# Covering the Thr44 to Ile54 face of an ArsR-family regulator

## The target surface and the starting design

The binder covered a compact patch on the target: a loop carrying a histidine, an isoleucine and a threonine, the helical stretch that follows it, and a small charged area nearby. The target was a transcriptional regulator of the ArsR family from Eubacteriales, a family of DNA-binding proteins. The structures and binding outcomes described here were all computed; nothing was measured.

Target sequence: MSNKYAENVGLFKALADMNRLMIVDMLSCGELCACNILEKFHITQPTLSHHMKILCDCGLVSGRKEGKWMYYSLNSEKVQDFKNFLCAITIDKEDCICKEGECNCGKE

Starting binder sequence: PPERKKIEESMQVVNEMASDYSPIVVSAFREIIATAKSLEEVKEGLRRVAEVDPEAKDFYDYLKMVWEQ

Computed backbone of the complex, before any changes:
């Protein structure tokens, strides 16, 4: 049985970088070529390749090769699942892990 | 491109990616690059670390992009 916390920790780690947050934001407007992304950053091509691999490996970004160029887009289903997870762990709910069993954490 | 420029770019890549690697690997890479007298010393020093540390191997592979221009 998969652990939802373990699955989503990888997504948080992937987004724990200012450049990767900005890249995701840029991709919210549609698919971009690697060259378009490089034009907006003062980083090297190896560094961009590194960031894109991290974002692709965790599933937030999809890459496709067309000719000799890489194109990137957000995986909207994965992004939505991640948003839902963050919402689920931050709202008041009956099935929170603190409330299970005989815990009396001020519920009266 | 001049050898010195490639050494400088190697350090730039290490600094740009430092937050995604352990402090030990980052420190070792910085010291090797900063003290090397030639690009060949950079390549050999980093390769030796990469042979014994899988995280360092991953980092080293990105640096090869700098040297393979």
């Amino acid at each position: 049985m998969s652990n939802k916390y373990a699955e989503n920790v990888g997504l948080f780690k992937a987004l724990a970088d200012m450049n990767r947050l900005m890249i995701v934001d840029m991709l919210s407007c549609g698919e971009l070529c690697a060259c378009n992304i490089l034009e907006k950053f003062h980083i090297t091509q190896p560094t961009l390749s590194h960031h894109m691999k991290i974002l692709c490996d965790c599933g937030l970004v999809s890459g496709r090769k067309e000719g000799k160029w890489m194109y990137y887009s957000l995986n909207s289903e994965k992004v939505q699942d991640f948003k839902n997870f963050l919402c689920a762990i931050t709202i008041d709910k009956e099935d929170c892990i603190c409330k299970e069993g005989e815990c009396n954490c001020g519920k009266e | 491109p001049p050898e010195r420029k490639k050494i400088e770019e190697s350090m730039q890549v290490v600094n740009e990616m430092a937050s995604d690697y352990s402090p030990i690997v980052v420190s070792a890479f910085r010291e090797i690059i900063a003290t090397a007298k030639s690009l060949e010393e950079v390549k050999e020093g980093l390769r030796r670390v990469a042979e014994v540390d899988p995280e360092a191997k991953d980092f080293y592979d990105y640096l090869k992009m700098v040297w393979e221009q």

On the target, His42, Ile43 and Thr44 formed the loop, and Pro46, Thr47, Ser49, His50, His51 and Ile54 lay on the helical stretch. Asp17 and Arg20 made up the charged area. The patch therefore offered greasy spots, small hydroxyl groups, histidines and one strong positive charge.

The binder met it with two of its four helices. From helix 1, Gln12 and Val13 touched the target's Thr44, and Val13 also reached Pro46. Glu16 hydrogen-bonded to the side chains of Thr44 and Thr47 and to the backbone of Thr44, and it also lay against Ile43. Met17 sat on Thr47 and His50. Asp20 formed a salt bridge with Arg20 and a hydrogen bond with His50, though the target's Asp17, of like charge, was close by. Just past the helix, Tyr21 rested on His50. From helix 4, Tyr62 covered Pro46, Ser49 and His50, and Met65 covered Pro46 and Ser49.

This starting design was the first lead. Each step below was compared with the lead current at the time.

## Helix 1 and helix 4 over Thr44, Pro46 and His50

The first step combined three mutations: Glu9 to Arg, Val13 to Ile and Val66 to Pro. Upon these changes, the complex with the target was predicted to form about as readily, and the starting design stayed the lead. Arg9 made fuller contact with the target's Thr44 than Glu9 had, while Ile13 kept Val13's contacts with Thr44 and Pro46. Residue 66 stayed at the margin of Pro46. Valine and isoleucine are both nonpolar, which probably explains why position 13 tolerated the swap.

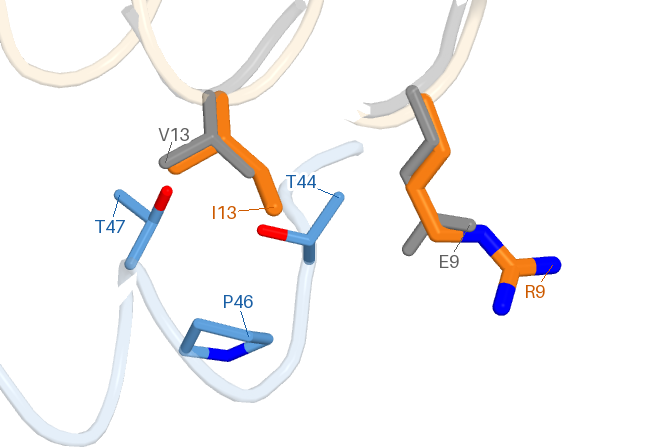
Val13 to Ile and Glu9 to Arg on the binder, with the old side chains in gray, the new ones in orange and the target's Thr44, Pro46 and Thr47 in blue. These views use one predicted model apiece and draw its polar contacts as dashes; the text follows the consensus of the predictions, so the two can differ.

The next step paired Pro54 to Ser with Tyr62 to Val, both on helix 4. If the binder underwent this pair, its complex was predicted to form less readily, so the lead did not change. Pro54 had no lasting contact with the target, whereas Tyr62 had covered Pro46, Ser49 and His50. The model gave no trustworthy placement for the variant, so its new contacts cannot be read. Losing the large aromatic ring may have cost contact area, but the pair was not separated here.

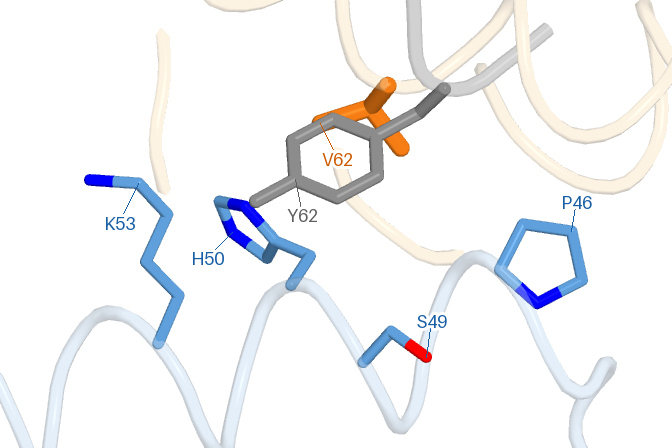
Tyr62 to Val on the binder, near the target's Pro46, Ser49, His50 and Lys53.

Tyr62 to Val was then tried with a different partner, Met17 to Ile on helix 1. With both in place, the binder was predicted to outbind the current lead, and this version became the new lead. Ile17 held the same ground as Met17, on the target's Thr47 and His50. Val62 kept Pro46 and His50 but gave up Ser49, and the neighboring Val66 now rested on Pro46. Two compact nonpolar side chains may fit together well here, though the step does not show which one mattered.

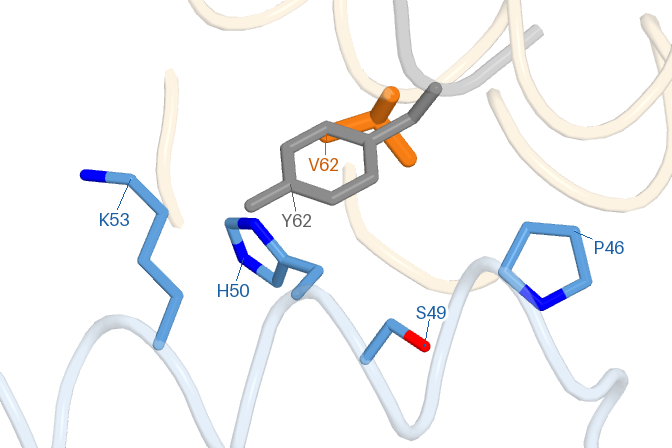
Tyr62 to Val on the binder, made alongside Met17 to Ile, near the target's Pro46, Ser49, His50 and Lys53.

Scored next was Lys5 to Arg, near the start of helix 1. Predicted verdict: neutral, with the lead unchanged. Neither side chain had a steady contact with the target. Both carry a positive charge, so little was likely to change.

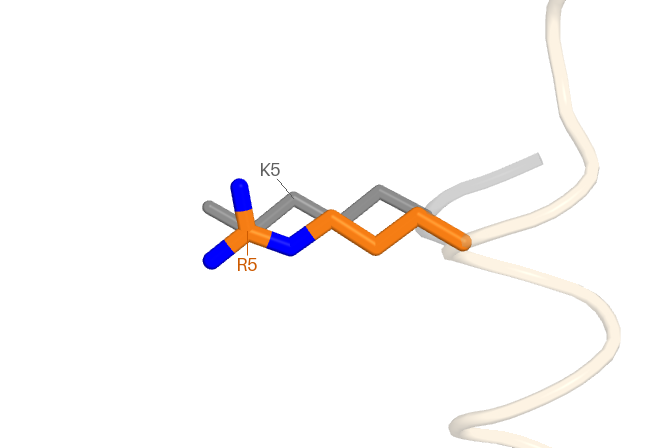
Lys5 to Arg on the binder, with no target residue close enough to be drawn.

Three mutations followed together: Ser19 to His, Tyr21 to His and Val62 to Thr. In this model, they appeared to leave the binder no better or worse at binding the target, and the lead was kept. His19 gained a hydrogen bond to the target's Asp17, and His21 still rested on His50. Thr62 held Pro46 but lost His50. Elsewhere, Asp20 reached Ile54 and the binder's Asp58 formed a salt bridge with Lys53, while Gln12 lost its contact with Thr44 and Glu16 lost its hydrogen bonds there. The gains and losses may have offset each other.

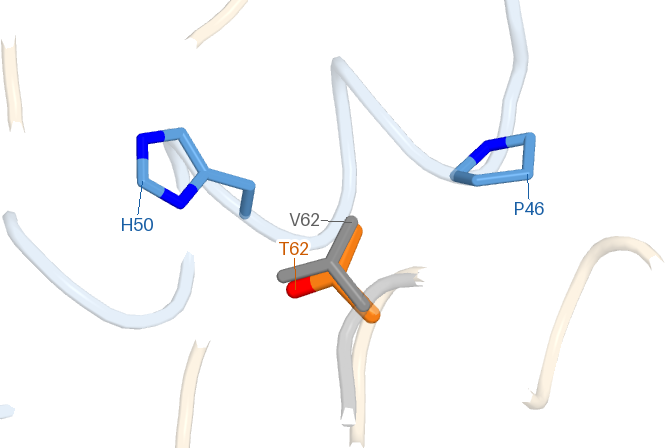
Val62 to Thr on the binder, near the target's Pro46 and His50.

## The middle of helix 4 and the polar anchors of helix 1

Tyr60 to Met, on helix 4, was tested alone. Against the current lead, it was predicted to leave a better binder, and it was carried forward. Neither Tyr60 nor Met60 had a steady contact with the target, and Val62 even lost its hold on Pro46. The listed contacts do not explain the gain.

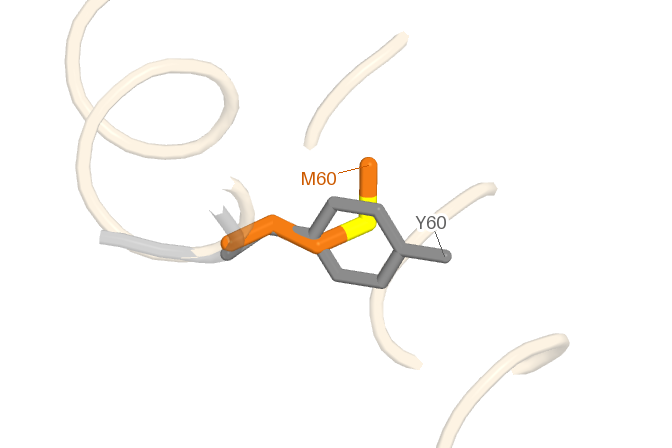
Tyr60 to Met on the binder, with no target residue close enough to be drawn.

The following step combined Ile17 to Met, Val62 to Tyr and Met65 to Glu, so positions 17 and 62 returned to their starting residues. Upon this change, the complex was predicted to form far less readily, and the lead stayed as it was. Met17 still covered the target's Thr47 and His50, and Tyr62 regained Ser49 while keeping His50. Glu65 kept Pro46 but lost Ser49, and Val66 came away from Pro46. Putting a charge at position 65, beside a proline, may have hurt, but the three mutations cannot be told apart here.

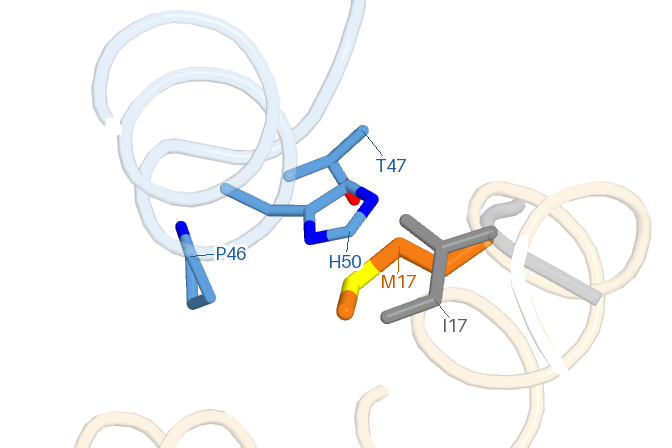
Ile17 to Met on the binder, near the target's Pro46, Thr47 and His50.

Asp20 to Tyr was a single mutation at the end of helix 1. If the binder underwent it, the complex was predicted to form far less readily, so the lead was retained. Asp20 had paired with the target's Arg20 and hydrogen-bonded to His50, despite the nearby Asp17. The variant had no reliable modelled placement. Tyrosine carries no negative charge, so the loss of the salt bridge with Arg20 is the likeliest reason.

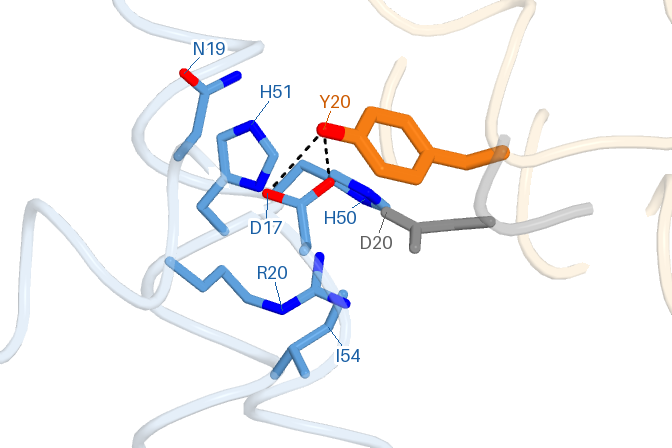
Asp20 to Tyr on the binder, near the target's Asp17, Asn19, Arg20, His50, His51 and Ile54.

Glu16 to Tyr and Tyr21 to Leu came next. With both in place, the binder was predicted to underperform the current lead by a wide margin, and neither was kept. Glu16 had hydrogen-bonded to the target's Thr44 and Thr47 and had also touched Ile43, while Tyr21 had rested on His50. No dependable pose emerged for the variant. Losing the charged, hydrogen-bonding glutamate probably hurt, although the change at position 21 may have contributed.

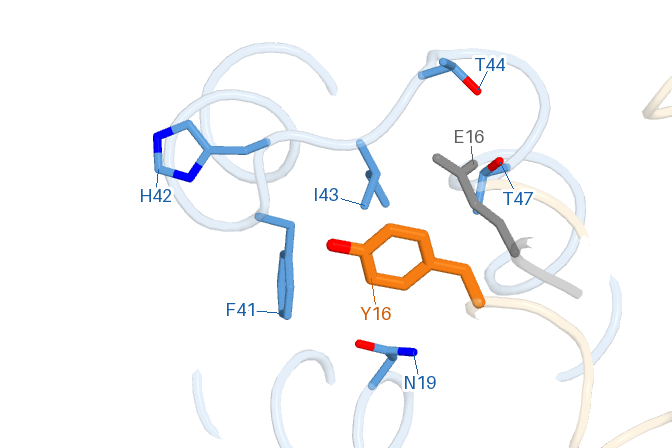
Glu16 to Tyr on the binder, near the target's Asn19, Phe41, His42, Ile43, Thr44 and Thr47.

## The acidic side of helix 4 and the Thr44 pocket

Scored on its own was Asp61 to Glu, on helix 4. Predicted verdict: neutral, and the lead stood. Neither side chain held a steady contact with the target, although Val62 regained Pro46. The negative charge was preserved, which fits the lack of change.

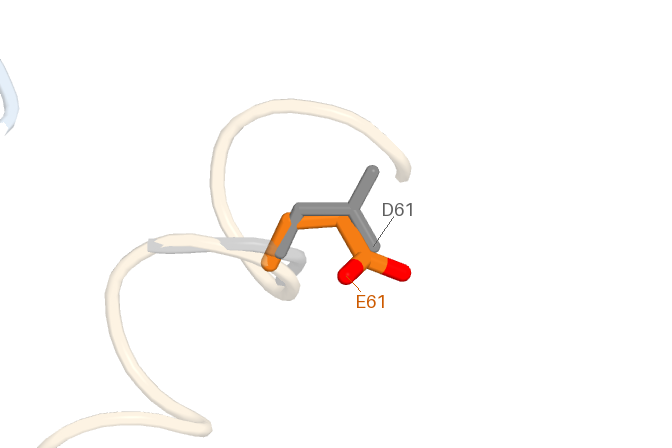
Asp61 to Glu on the binder, with no target residue close enough to be drawn.

Asp58 to Ala, one helical turn earlier, was also a single mutation. In this model, it appeared to leave the binder worse at binding the target, and it was dropped. Asp58 had no steady contact in the lead, so the contacts do not settle the matter. Removing a negative charge in the neighborhood of the target's Lys53 is one possible reason.

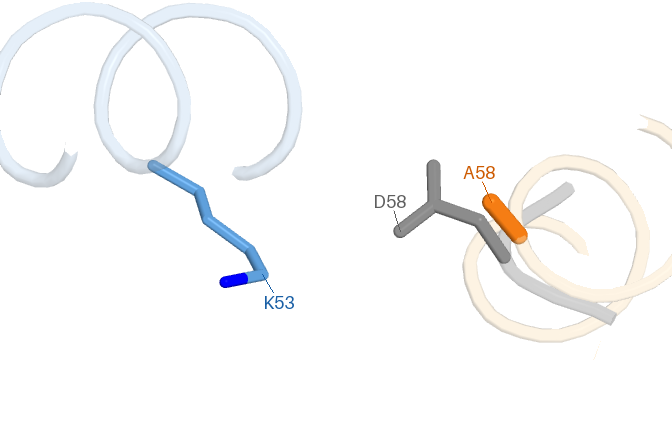
Asp58 to Ala on the binder, near the target's Lys53.

The next variant carried Glu16 to Leu, Tyr21 to Phe and Met65 to Phe. Against the current lead, it was predicted to be a far poorer binder, and the lead was unchanged. Before the change, Glu16 had held Thr44 and Thr47, Tyr21 had touched His50, and Met65 had covered Pro46 and Ser49. The model could not place the variant convincingly. Leucine cannot replace glutamate's hydrogen bonds to the target's threonines, a likely part of the loss, but the other two mutations came with it.

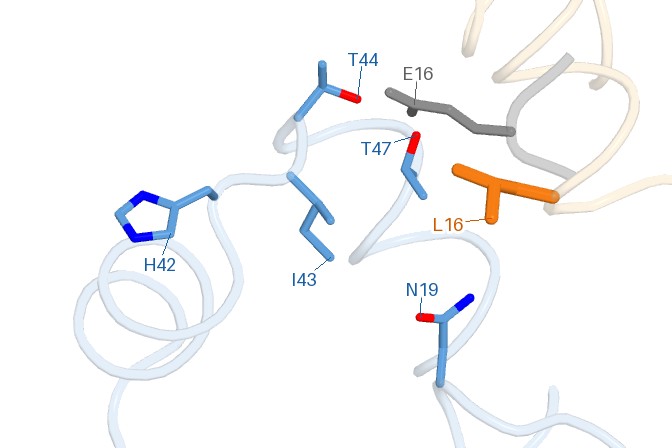
Glu16 to Leu on the binder, near the target's Asn19, His42, Ile43, Thr44 and Thr47.

## The Pro46 and Ser49 edge

Glu40 to Asp, Met65 to Glu and Glu68 to Asp were made together. Upon this change, the complex was predicted to form about as readily, and the lead was not replaced. Positions 40 and 68 had no steady contact with the target before or after. Glu65 stayed against Pro46 and exchanged Met65's packing on Ser49 for a hydrogen bond to it. That exchange may explain why the polar side chain was tolerated.

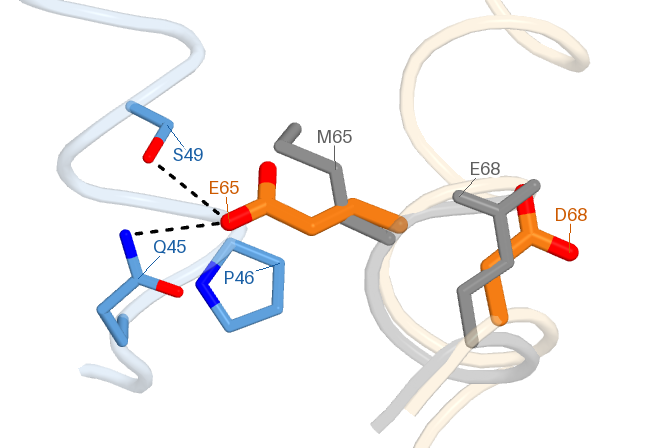
Met65 to Glu and Glu68 to Asp on the binder, near the target's Gln45, Pro46 and Ser49.

Lys5 to Arg and Asp61 to Glu, each seen before, were then combined. If the binder underwent both, its complex was predicted to form about as readily, leaving the lead in place. Neither position had a steady contact with the target in either form. Both swaps kept their charge, which again suits a neutral result.

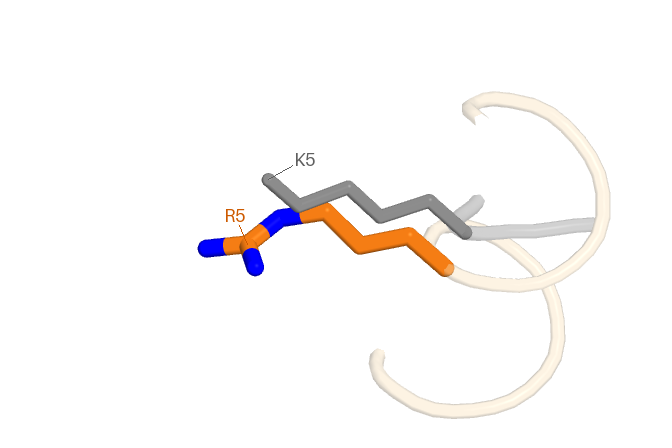
Lys5 to Arg on the binder, made alongside Asp61 to Glu, with no target residue close enough to be drawn.

Another triple followed: Glu16 to Met, Ile17 to Trp and Met65 to Thr. With all three in place, the binder was predicted to underperform the current lead by a large margin, and they were set aside. Glu16 had bonded to Thr44 and Thr47, Ile17 had covered Thr47 and His50, and Met65 had lain on Pro46 and Ser49. The variant could not be placed reliably. Methionine lacks glutamate's charge, and tryptophan is much larger than isoleucine; either could have contributed.

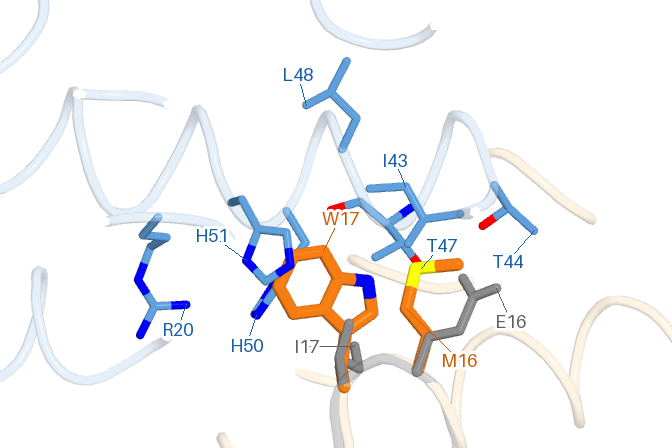
Glu16 to Met and Ile17 to Trp, with the variant laid onto the earlier design's pose, near the target's Arg20, Ile43, Thr44, Thr47, Leu48, His50 and His51.

## Away from the contact surface

Scored together were Ala34 to Glu on helix 2, Leu46 to Val on helix 3 and Phe59 to Met on helix 4. Predicted verdict: gain, and this variant became the new lead. None of the three positions had a steady contact with the target before or after, so the interface does not explain the improvement or show which mutation produced it.

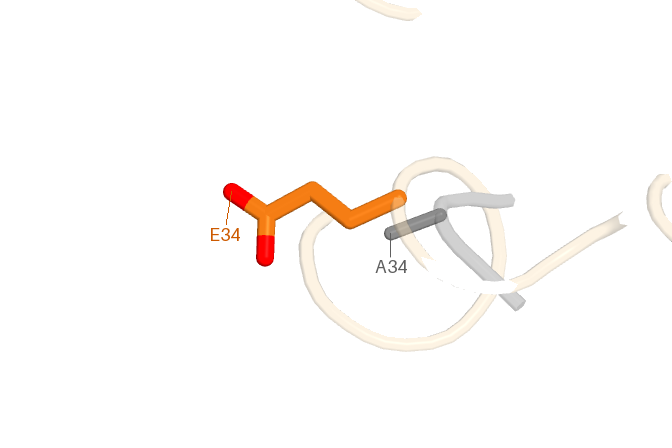
Ala34 to Glu on the binder, with no target residue close enough to be drawn.

Pro54 to Ser returned, this time alone. In this model, it appeared to leave the binder no better or worse at binding the target, and the lead stayed put. Neither residue had a steady contact with the target. In this later background, at least, the proline was not needed.

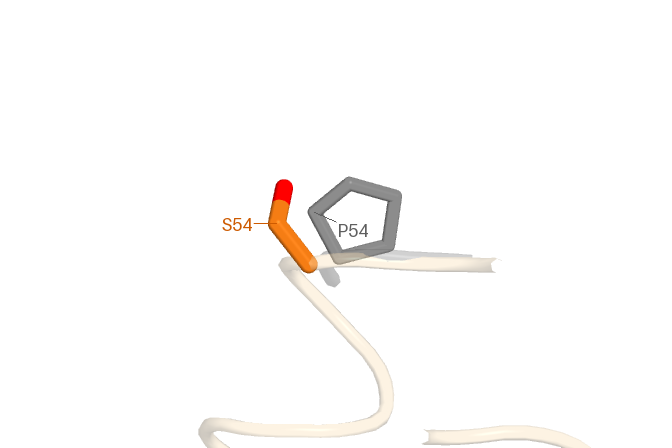
Pro54 to Ser on the binder, with no target residue close enough to be drawn.

Arg4 to Glu and Glu8 to Ala on helix 1 were joined by Phe29 to Leu on helix 2. Against the current lead, the trio was predicted to leave a better binder, and it was carried forward. None of these residues steadily touched the target in either form. The contacts give no reason, and the credit cannot be divided.

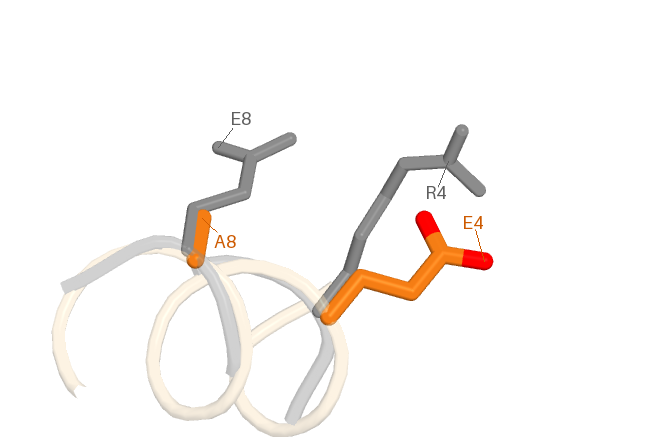
Arg4 to Glu and Glu8 to Ala on the binder, with no target residue close enough to be drawn.

Glu3 to Asp was added to the familiar pair Lys5 to Arg and Asp61 to Glu. Upon all three, the complex was predicted to form about as readily, and the lead held. None of the positions had a steady contact with the target, and every swap preserved its charge, which probably explains the neutral result.

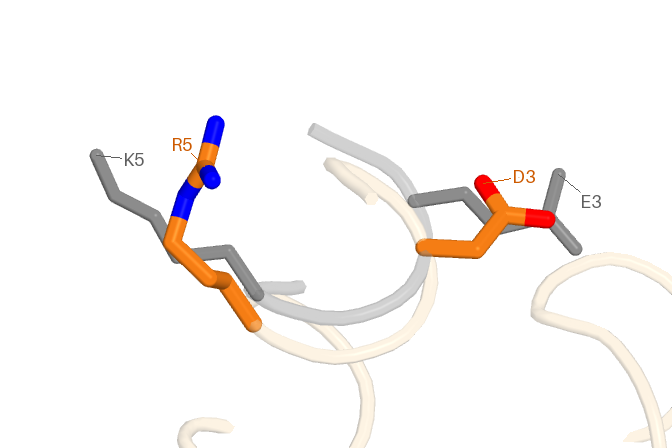
Glu3 to Asp and Lys5 to Arg on the binder, with no target residue close enough to be drawn.

## The final design and what this target wants

The overall best was the lead that took in Arg4 to Glu, Glu8 to Ala and Phe29 to Leu. It also carried Met17 to Ile, Tyr62 to Val, Tyr60 to Met, Ala34 to Glu, Leu46 to Val and Phe59 to Met. It was predicted to bind far better than the starting design.

Final binder sequence: PPEEKKIAESMQVVNEIASDYSPIVVSALREIIETAKSLEEVKEGVRRVAEVDPEAKDMMDVLKMVWEQ

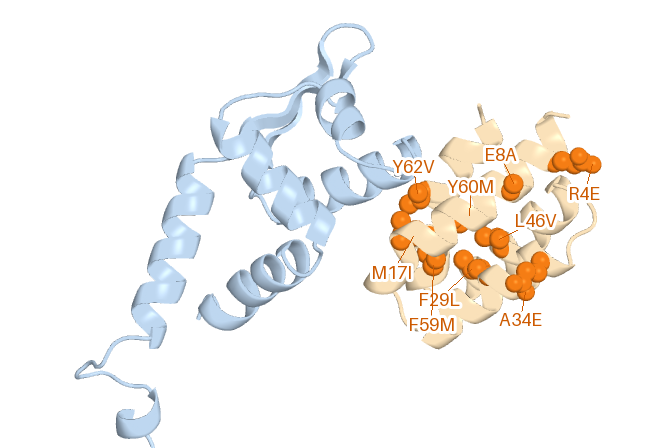
The whole final complex, with the target in pale blue, the binder in pale orange and the side chains that differ from the start shown as orange spheres.

The predictions favor a binder that brings negative charge to two places on helix 1. Asp20 has the clearest case: replacing it alone with tyrosine was predicted to be very costly, and it faces the target's Arg20 and His50. Glu16 is next, holding Thr44 and Thr47. Tyrosine, leucine and methionine there all came with large predicted losses, but always alongside other mutations, so the case is strong rather than proven.

Between and beside these anchors, the predictions favor modest nonpolar side chains. Isoleucine at 17 and valine at 62 improved the design as a pair, over Thr47, His50 and Pro46. Valine at 62 did not help when paired with serine at 54, so its value may depend on its partner. Valine or isoleucine at 13 looked equally acceptable against Thr44 and Pro46. Position 65, over Pro46 and Ser49, accepted glutamate in one combination but not in another, so methionine is the safer choice. At 21, over His50, histidine was tolerated in one combination; leucine and phenylalanine appeared only in variants that also lost Glu16 and remain unjudged.

Away from the contacts, the predictions advise keeping Asp58, whose loss was harmful on its own. Charge-preserving swaps at 5 and 61 did little. Several gains came from positions that never touched the target, and only Tyr60 to Met was isolated among them. Such positions deserve testing, but the contacts alone cannot predict which changes will help.